The starting design is a helical minibinder of 67 residues, set against a mostly helical surface of a putative acetyltransferase from Dielma fastidiosa.

Starting binder: HATLEEFKDKLEKFSQGEVEELFSKLDKKGISTAKEMKKEYKEMEDPTLKELLKFVIDYLVQYIGEP

Target: METKRLILRKFAQRDLFDFFEYASQSDVGINAGWKPHVKISESFEILKNFIASDEILGIEEKASHKLIGSVGLHLDERFRRGIASRELGYVLNHDYWGHGYMSEAVSAVLYVGFVNMHLEIITCGHYPKNDRSRKVIEKNGFKYEGLIRHHSRLYTGEIMDLCQYSITREEYIQKK

Predicted complex (target, then binder):
Amino acid sequence: METKRLILRKFAQRDLFDFFEYASQSDVGINAGWKPHVKISESFEILKNFIASDEILGIEEKASHKLIGSVGLHLDERFRRGIASRELGYVLNHDYWGHGYMSEAVSAVLYVGFVNMHLEIITCGHYPKNDRSRKVIEKNGFKYEGLIRHHSRLYTGEIMDLCQYSITREEYIQKK
Amino acid sequence: HATLEEFKDKLEKFSQGEVEELFSKLDKKGISTAKEMKKEYKEMEDPTLKELLKFVIDYLVQYIGEP
């Protein structure tokens, strides 16, 4: 799948080095709830899972052919019955922040989810102080649902609330 | 840019099993830095794993900036 500046594609083994670069950045994984990688072997183990997965795509920048992030629609069955729904998750290499890349990637993935996968709702959340993620979520038309108190525990031991959002297929189609 | 693409393309030529074998050996020995890997490189006898280890060292030194 292509956008103006990005290719959204499956991960491959050649992505190991670019993946380790952003997976090792101190401010990338923590905002998505995972520990920065300190060994390239940690990145390889996760990359194997990404290669085998049908829920996550790599974000390639066309100009450089560099893998700069990931975006996925993950199965989440805890809150809905008989509704086709997925949870949106994403990360971006710190050096590529501030150029609208994440919003561009998210916009493309919403099309995949609603048009190609026939989803009825897509959810997404961010930790309270993650203003970058809030802006991406709001810019893509998600509506705030509420604060989920004590949603998760970080690897640091810190307990985090989650600001939860969603967008329905009807809302997506109306906005187009 | 071309050099990094060359490393990525060359990594693709190794099987997943070969990459797993290298990292398993390094983890069992507690080897994680380029400096430690250079010492292991001198003693590595398997030519395939030796070539792969060199790529990992070169990446860590050249693009991550390890000494």

All structures and outcomes here are computed predictions, with no experiment behind them.

The binder's helix 1 lays L11 against target Q13, L16 and F17, while its charged residues pair with target R14 and D18. Helix 2 sets F23 among target L16, I40, S41 and F44. Helix 4 rests Y59 on target F17 and I40, and I64 on target F20. Every swap is made in the binder, on the best design so far, called the current lead.

Step 1 swaps I to R at position 64, and the modelled interface improves greatly. Arginine still lies against target F20 and adds a hydrogen bond to target S24, while binder F7 gains contact with target F17. A long aliphatic stem with a polar tip seems well suited to a ring beside a hydroxyl. This variant becomes the current lead.

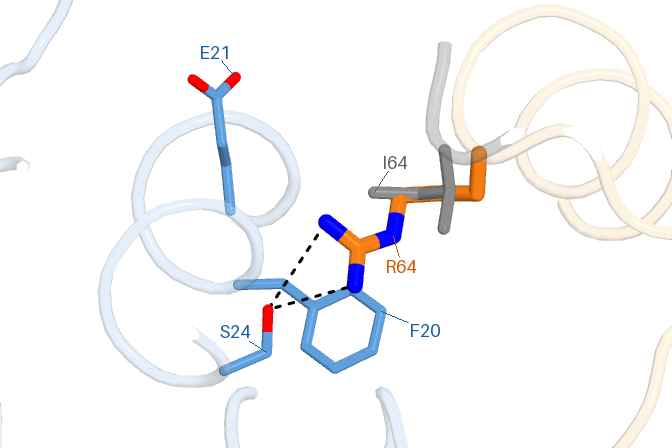
I to R at position 64 near target F20, E21 and S24, with the old side chain gray, the new one orange and target residues blue. Here and below, any dashes link polar atoms that lie close in one sampled model; the text counts only contacts that most of the models share.

Step 2 combines E to I at position 20 with F to Q at position 23, and comes out far behind in the prediction. In the lead, these helix 2 residues both touch target F44, and E20 forms a salt bridge with target K48. The variant cannot be placed reliably. Removing a ring from a hydrophobic patch is a plausible cause, but the swaps cannot be judged separately.

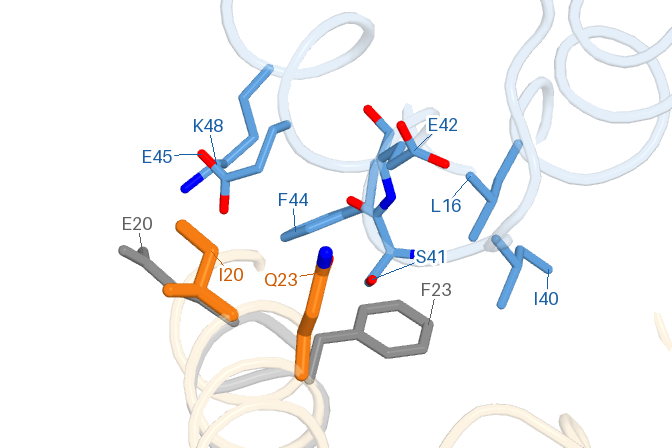
E to I at position 20 and F to Q at position 23, overlaid on the lead's pose near target L16, I40, F44 and K48.

In step 3, Y to E at position 59, the modelled interface deteriorates sharply. Tyrosine covers target F17 and I40 and hydrogen-bonds to the F17 backbone, whereas glutamate only rests against F17. Binder F7 and D9 lose their target contacts too. A carboxylate probably fits this nonpolar surface poorly.

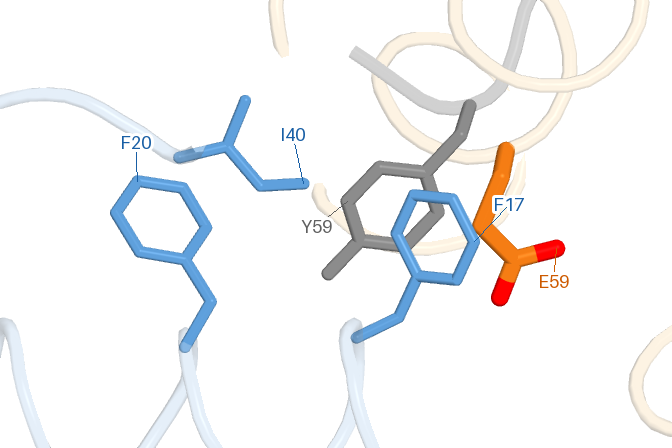
Y to E at position 59, with target F17, F20 and I40.

Step 4, V to I at position 56 in helix 4, comes out ahead in the prediction. Valine only grazes target I40, while isoleucine settles against target F17. The extra carbon apparently gives enough reach to cover more of that ring. I56 joins R64 in the current lead.

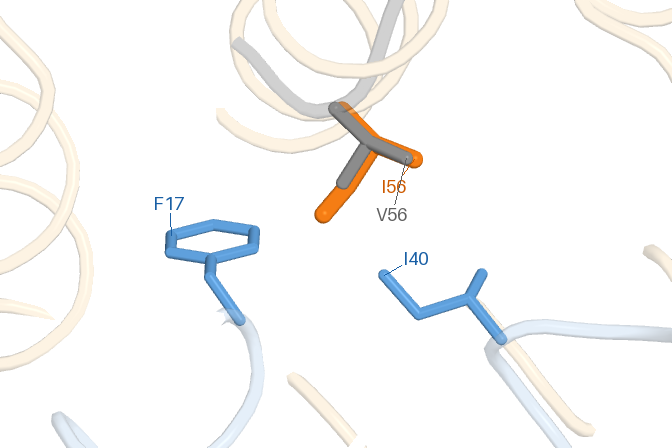
V to I at position 56, beside target F17 and I40.

Step 5 swaps R to I at position 64, and the modelled interface deteriorates greatly. The hydrogen bond to target S24 disappears, and isoleucine hardly reaches target F20. This mirrors step 1, so arginine's advantage holds with I56 present.

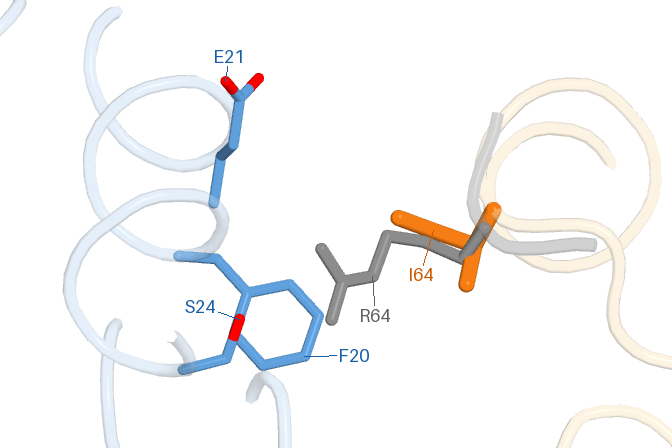
R to I at position 64, with target F20, E21 and S24.

With E to Y at position 12, step 6 falls far behind in the prediction. Glutamate lies along target R14, but tyrosine finds no lasting partner. Binder L4 and F7 also leave target F17, and K8 shifts its packing from target R14 to D18. The swap may therefore disturb how all of helix 1 sits.

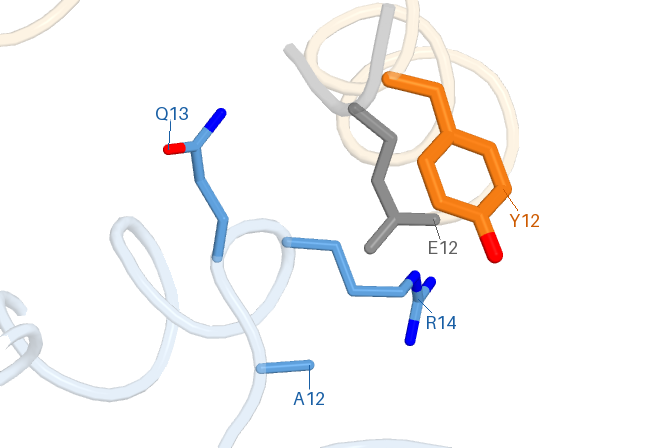
E to Y at position 12, near target A12, Q13 and R14.

Step 7, L to K at position 4 in helix 1, comes out about level in the prediction. Leucine's contact with target F17 gives way to a salt bridge with target E21, close to the like charge of target K66. Gain and cost seem to cancel, and the lead keeps L4.

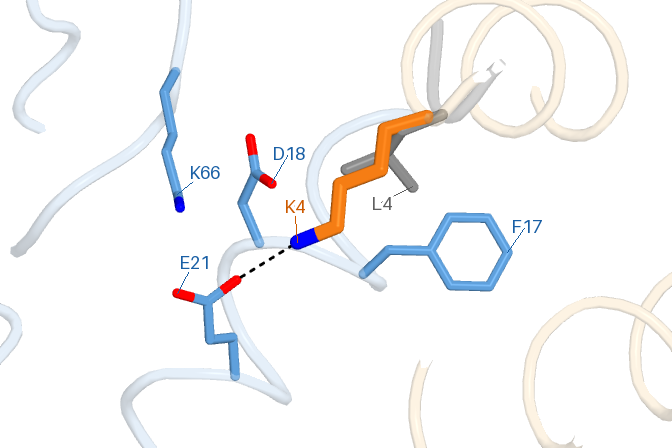
L to K at position 4, among target F17, D18, E21 and K66.

Step 8 swaps E to Q at position 20 and leaves the modelled interface much the same. Glutamine still touches target F44, trades the salt bridge with target K48 for a hydrogen bond, and removes a like charge near target E45. The negative charge thus appears dispensable, though E20 stays in the lead.

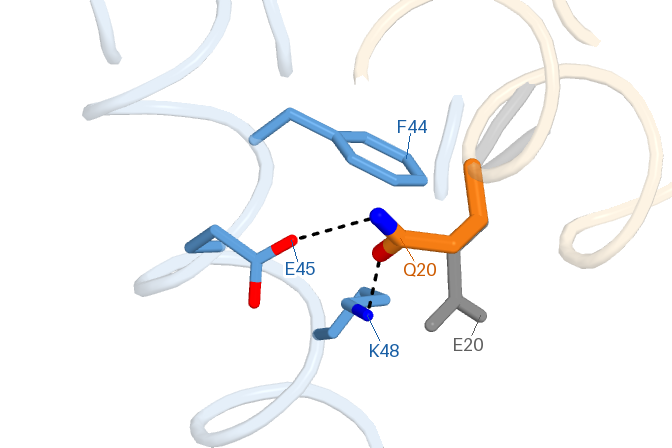
E to Q at position 20, with target F44, E45 and K48.

Step 9 pairs K to G at position 8 with F to E at position 23, and lands far behind in the prediction. K8 normally leans on target R14 and pairs with target D18, while F23 occupies the patch around target F44. No dependable binding arrangement emerges for the variant. Glycine could loosen helix 1, glutamate could resist burial, and either might be responsible.

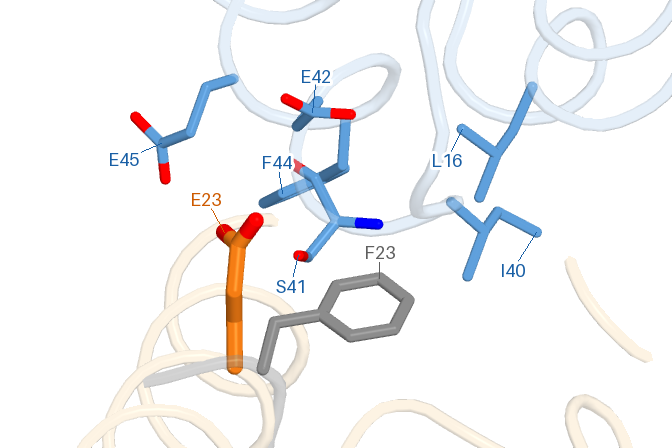
F to E at position 23, overlaid on the lead's pose near target L16, I40, S41 and F44.

In step 10, F to V at position 7 and L to S at position 11, the modelled interface deteriorates. Both new residues still touch target F17, and position 11 keeps its backbone hydrogen bond to target Q13. However, serine gives up the packing against target Q13 and L16, and binder L4 loses F17. Thinner hydrophobic cover is the likely cost, though neither swap is isolated.

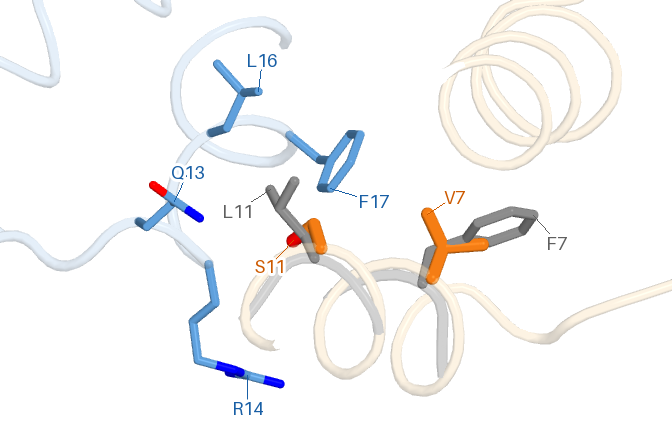
F to V at position 7 and L to S at position 11, with target Q13, L16 and F17.

Step 11, D to E at position 9, makes little difference to the prediction. Aspartate forms a salt bridge with target R14, while the longer glutamate holds no consistent contact. That bridge may matter little because other helix 1 residues also engage R14. The lead retains D9.

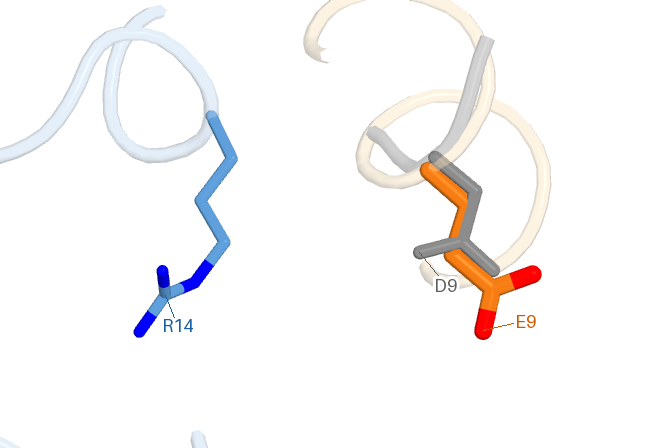
D to E at position 9, beside target R14.

Step 12 swaps Y to H at position 59 and R to M at position 64, and the modelled interface deteriorates severely. Histidine touches target F17 but not I40. Methionine lies on target F20 and E21 without bonding to S24. Binder E12 and L60 gain contacts, while L4, F7 and D9 lose theirs, suggesting that the pair shifts the fit beyond helix 4.

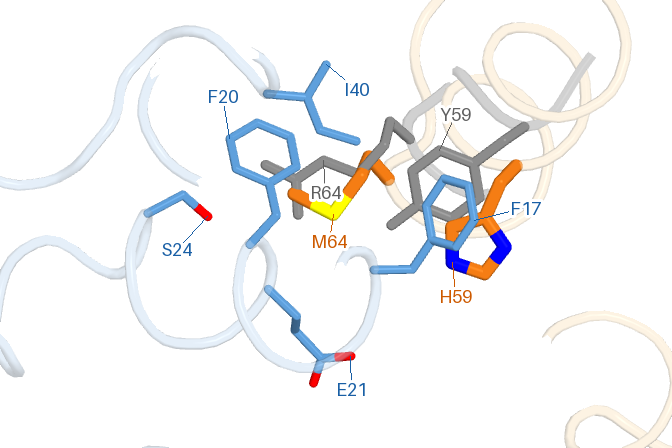
Y to H at position 59 and R to M at position 64, with target F17, F20, S24 and I40.

Step 13, Q to H at position 16 in helix 2, comes out behind in the prediction. Glutamine rests against target K48, whereas histidine touches and hydrogen-bonds to target Q13. The contacts alone do not explain why this exchange is unfavorable.

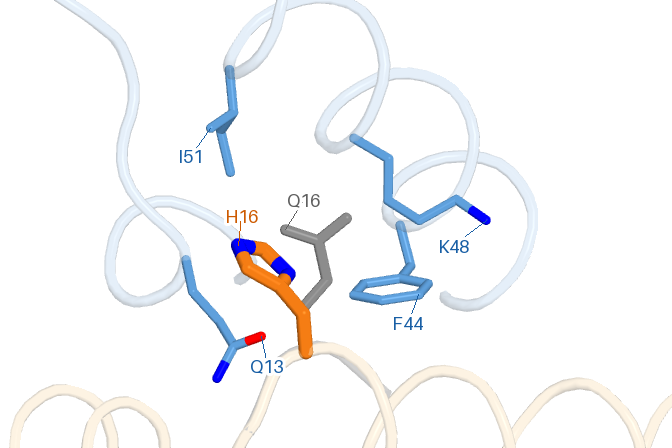
Q to H at position 16, among target Q13, F44, K48 and I51.

Step 14 swaps R to M at position 64 alone, and the modelled interface deteriorates. Methionine keeps contact with target F20 but makes no bond to S24, and binder L4 slips off target F17. As with isoleucine, a nonpolar side chain seems to do only part of arginine's job. The larger drop in step 12 suggests that H59 carries its own cost.

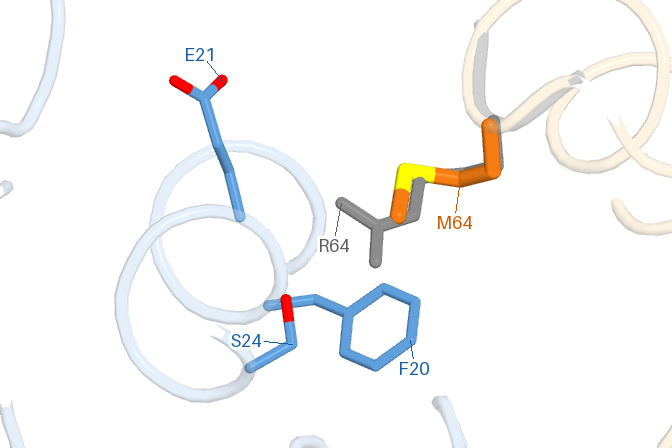
R to M at position 64, near target F20, E21 and S24.

With L to A at position 4, step 15 comes out behind in the prediction. Leucine reaches target F17, while alanine makes no stable contact. Unlike lysine in step 7, it presumably offers nothing in return for the lost packing.

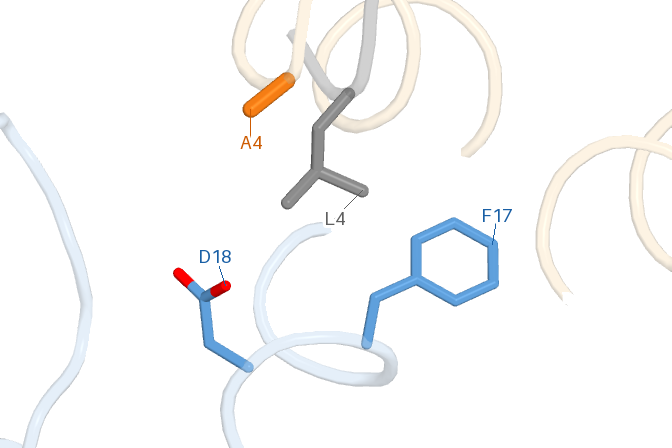
L to A at position 4, beside target F17 and D18.

Step 16 combines L to I at position 4 with D to L at position 27, and the modelled interface deteriorates. Isoleucine preserves contact with target F17, and binder V19 gains contact with target Q13. In helix 2, however, leucine forfeits aspartate's salt bridge to target K39 and hydrogen bond to target S41. That loss is the likelier cause, although it is not tested alone.

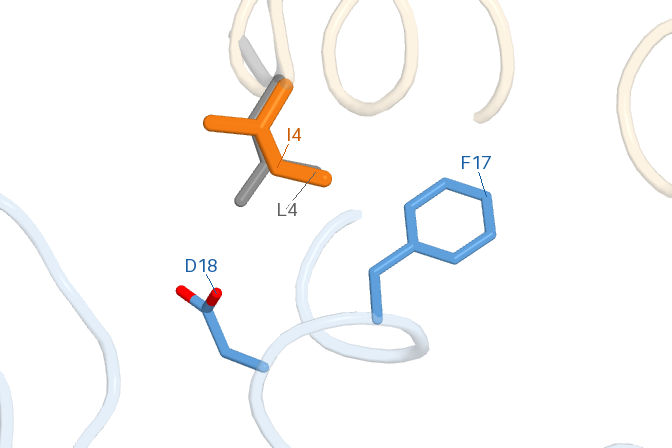
L to I at position 4, with target F17 and D18.

Step 17 pairs E to V at position 20 with F to V at position 55, and comes out ahead in the prediction. V20 stays on target F44, shedding both the bridge to target K48 and the repulsion from target E45. In helix 4, F55 has no persistent target contact, and V55 just brushes target F17. These contacts do not reveal which swap helps, and both are carried forward.

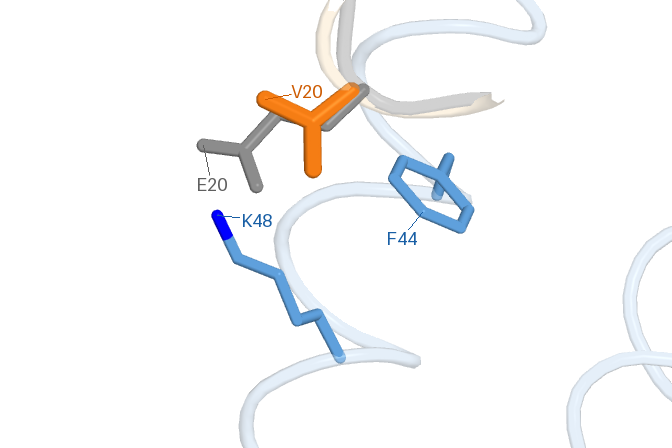
E to V at position 20, near target F44 and K48.

The best design in the series carries V20, V55, I56 and R64. It comes out far ahead of the start in the prediction, with a confidently modelled interface.

Its sequence: HATLEEFKDKLEKFSQGEVVELFSKLDKKGISTAKEMKKEYKEMEDPTLKELLKVIIDYLVQYRGEP

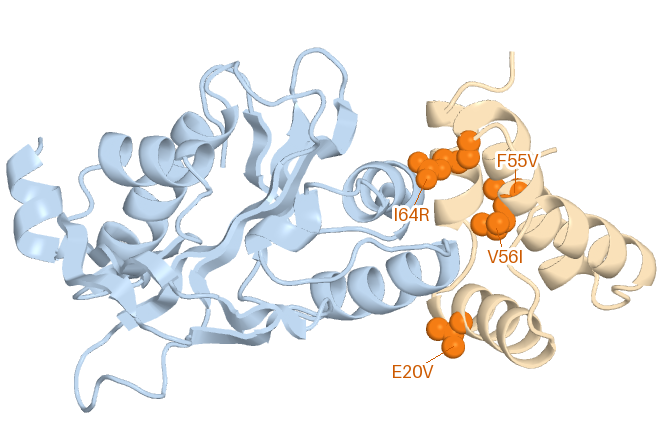
The final complex, with the target pale blue, the binder pale orange and side chains that differ from the start as orange spheres.

For this target, the predictions favor hydrophobic cover of F17 and F44, edged by polar contacts. Binder L4, F7, L11, I56 and Y59 surround target F17, while V19, V20 and the aromatic F23 cover target F44. Position 64 does best with arginine, which both lies on target F20 and bonds to S24. The predictions also favor keeping E12 beside target R14 and Q16 beside target K48. Support for F7, K8, L11, F23 and D27 comes only from paired swaps.

There is more freedom at position 9, which accepts either acid, at position 20, which needs no charge, and at position 4, which tolerates lysine. The changes to avoid are charged or polar replacements for the rings at positions 23 and 59, shrinking the side chains that cover target F17, tyrosine at position 12, and nonpolar residues where the binder bonds to target S24 or, probably, K39 and S41.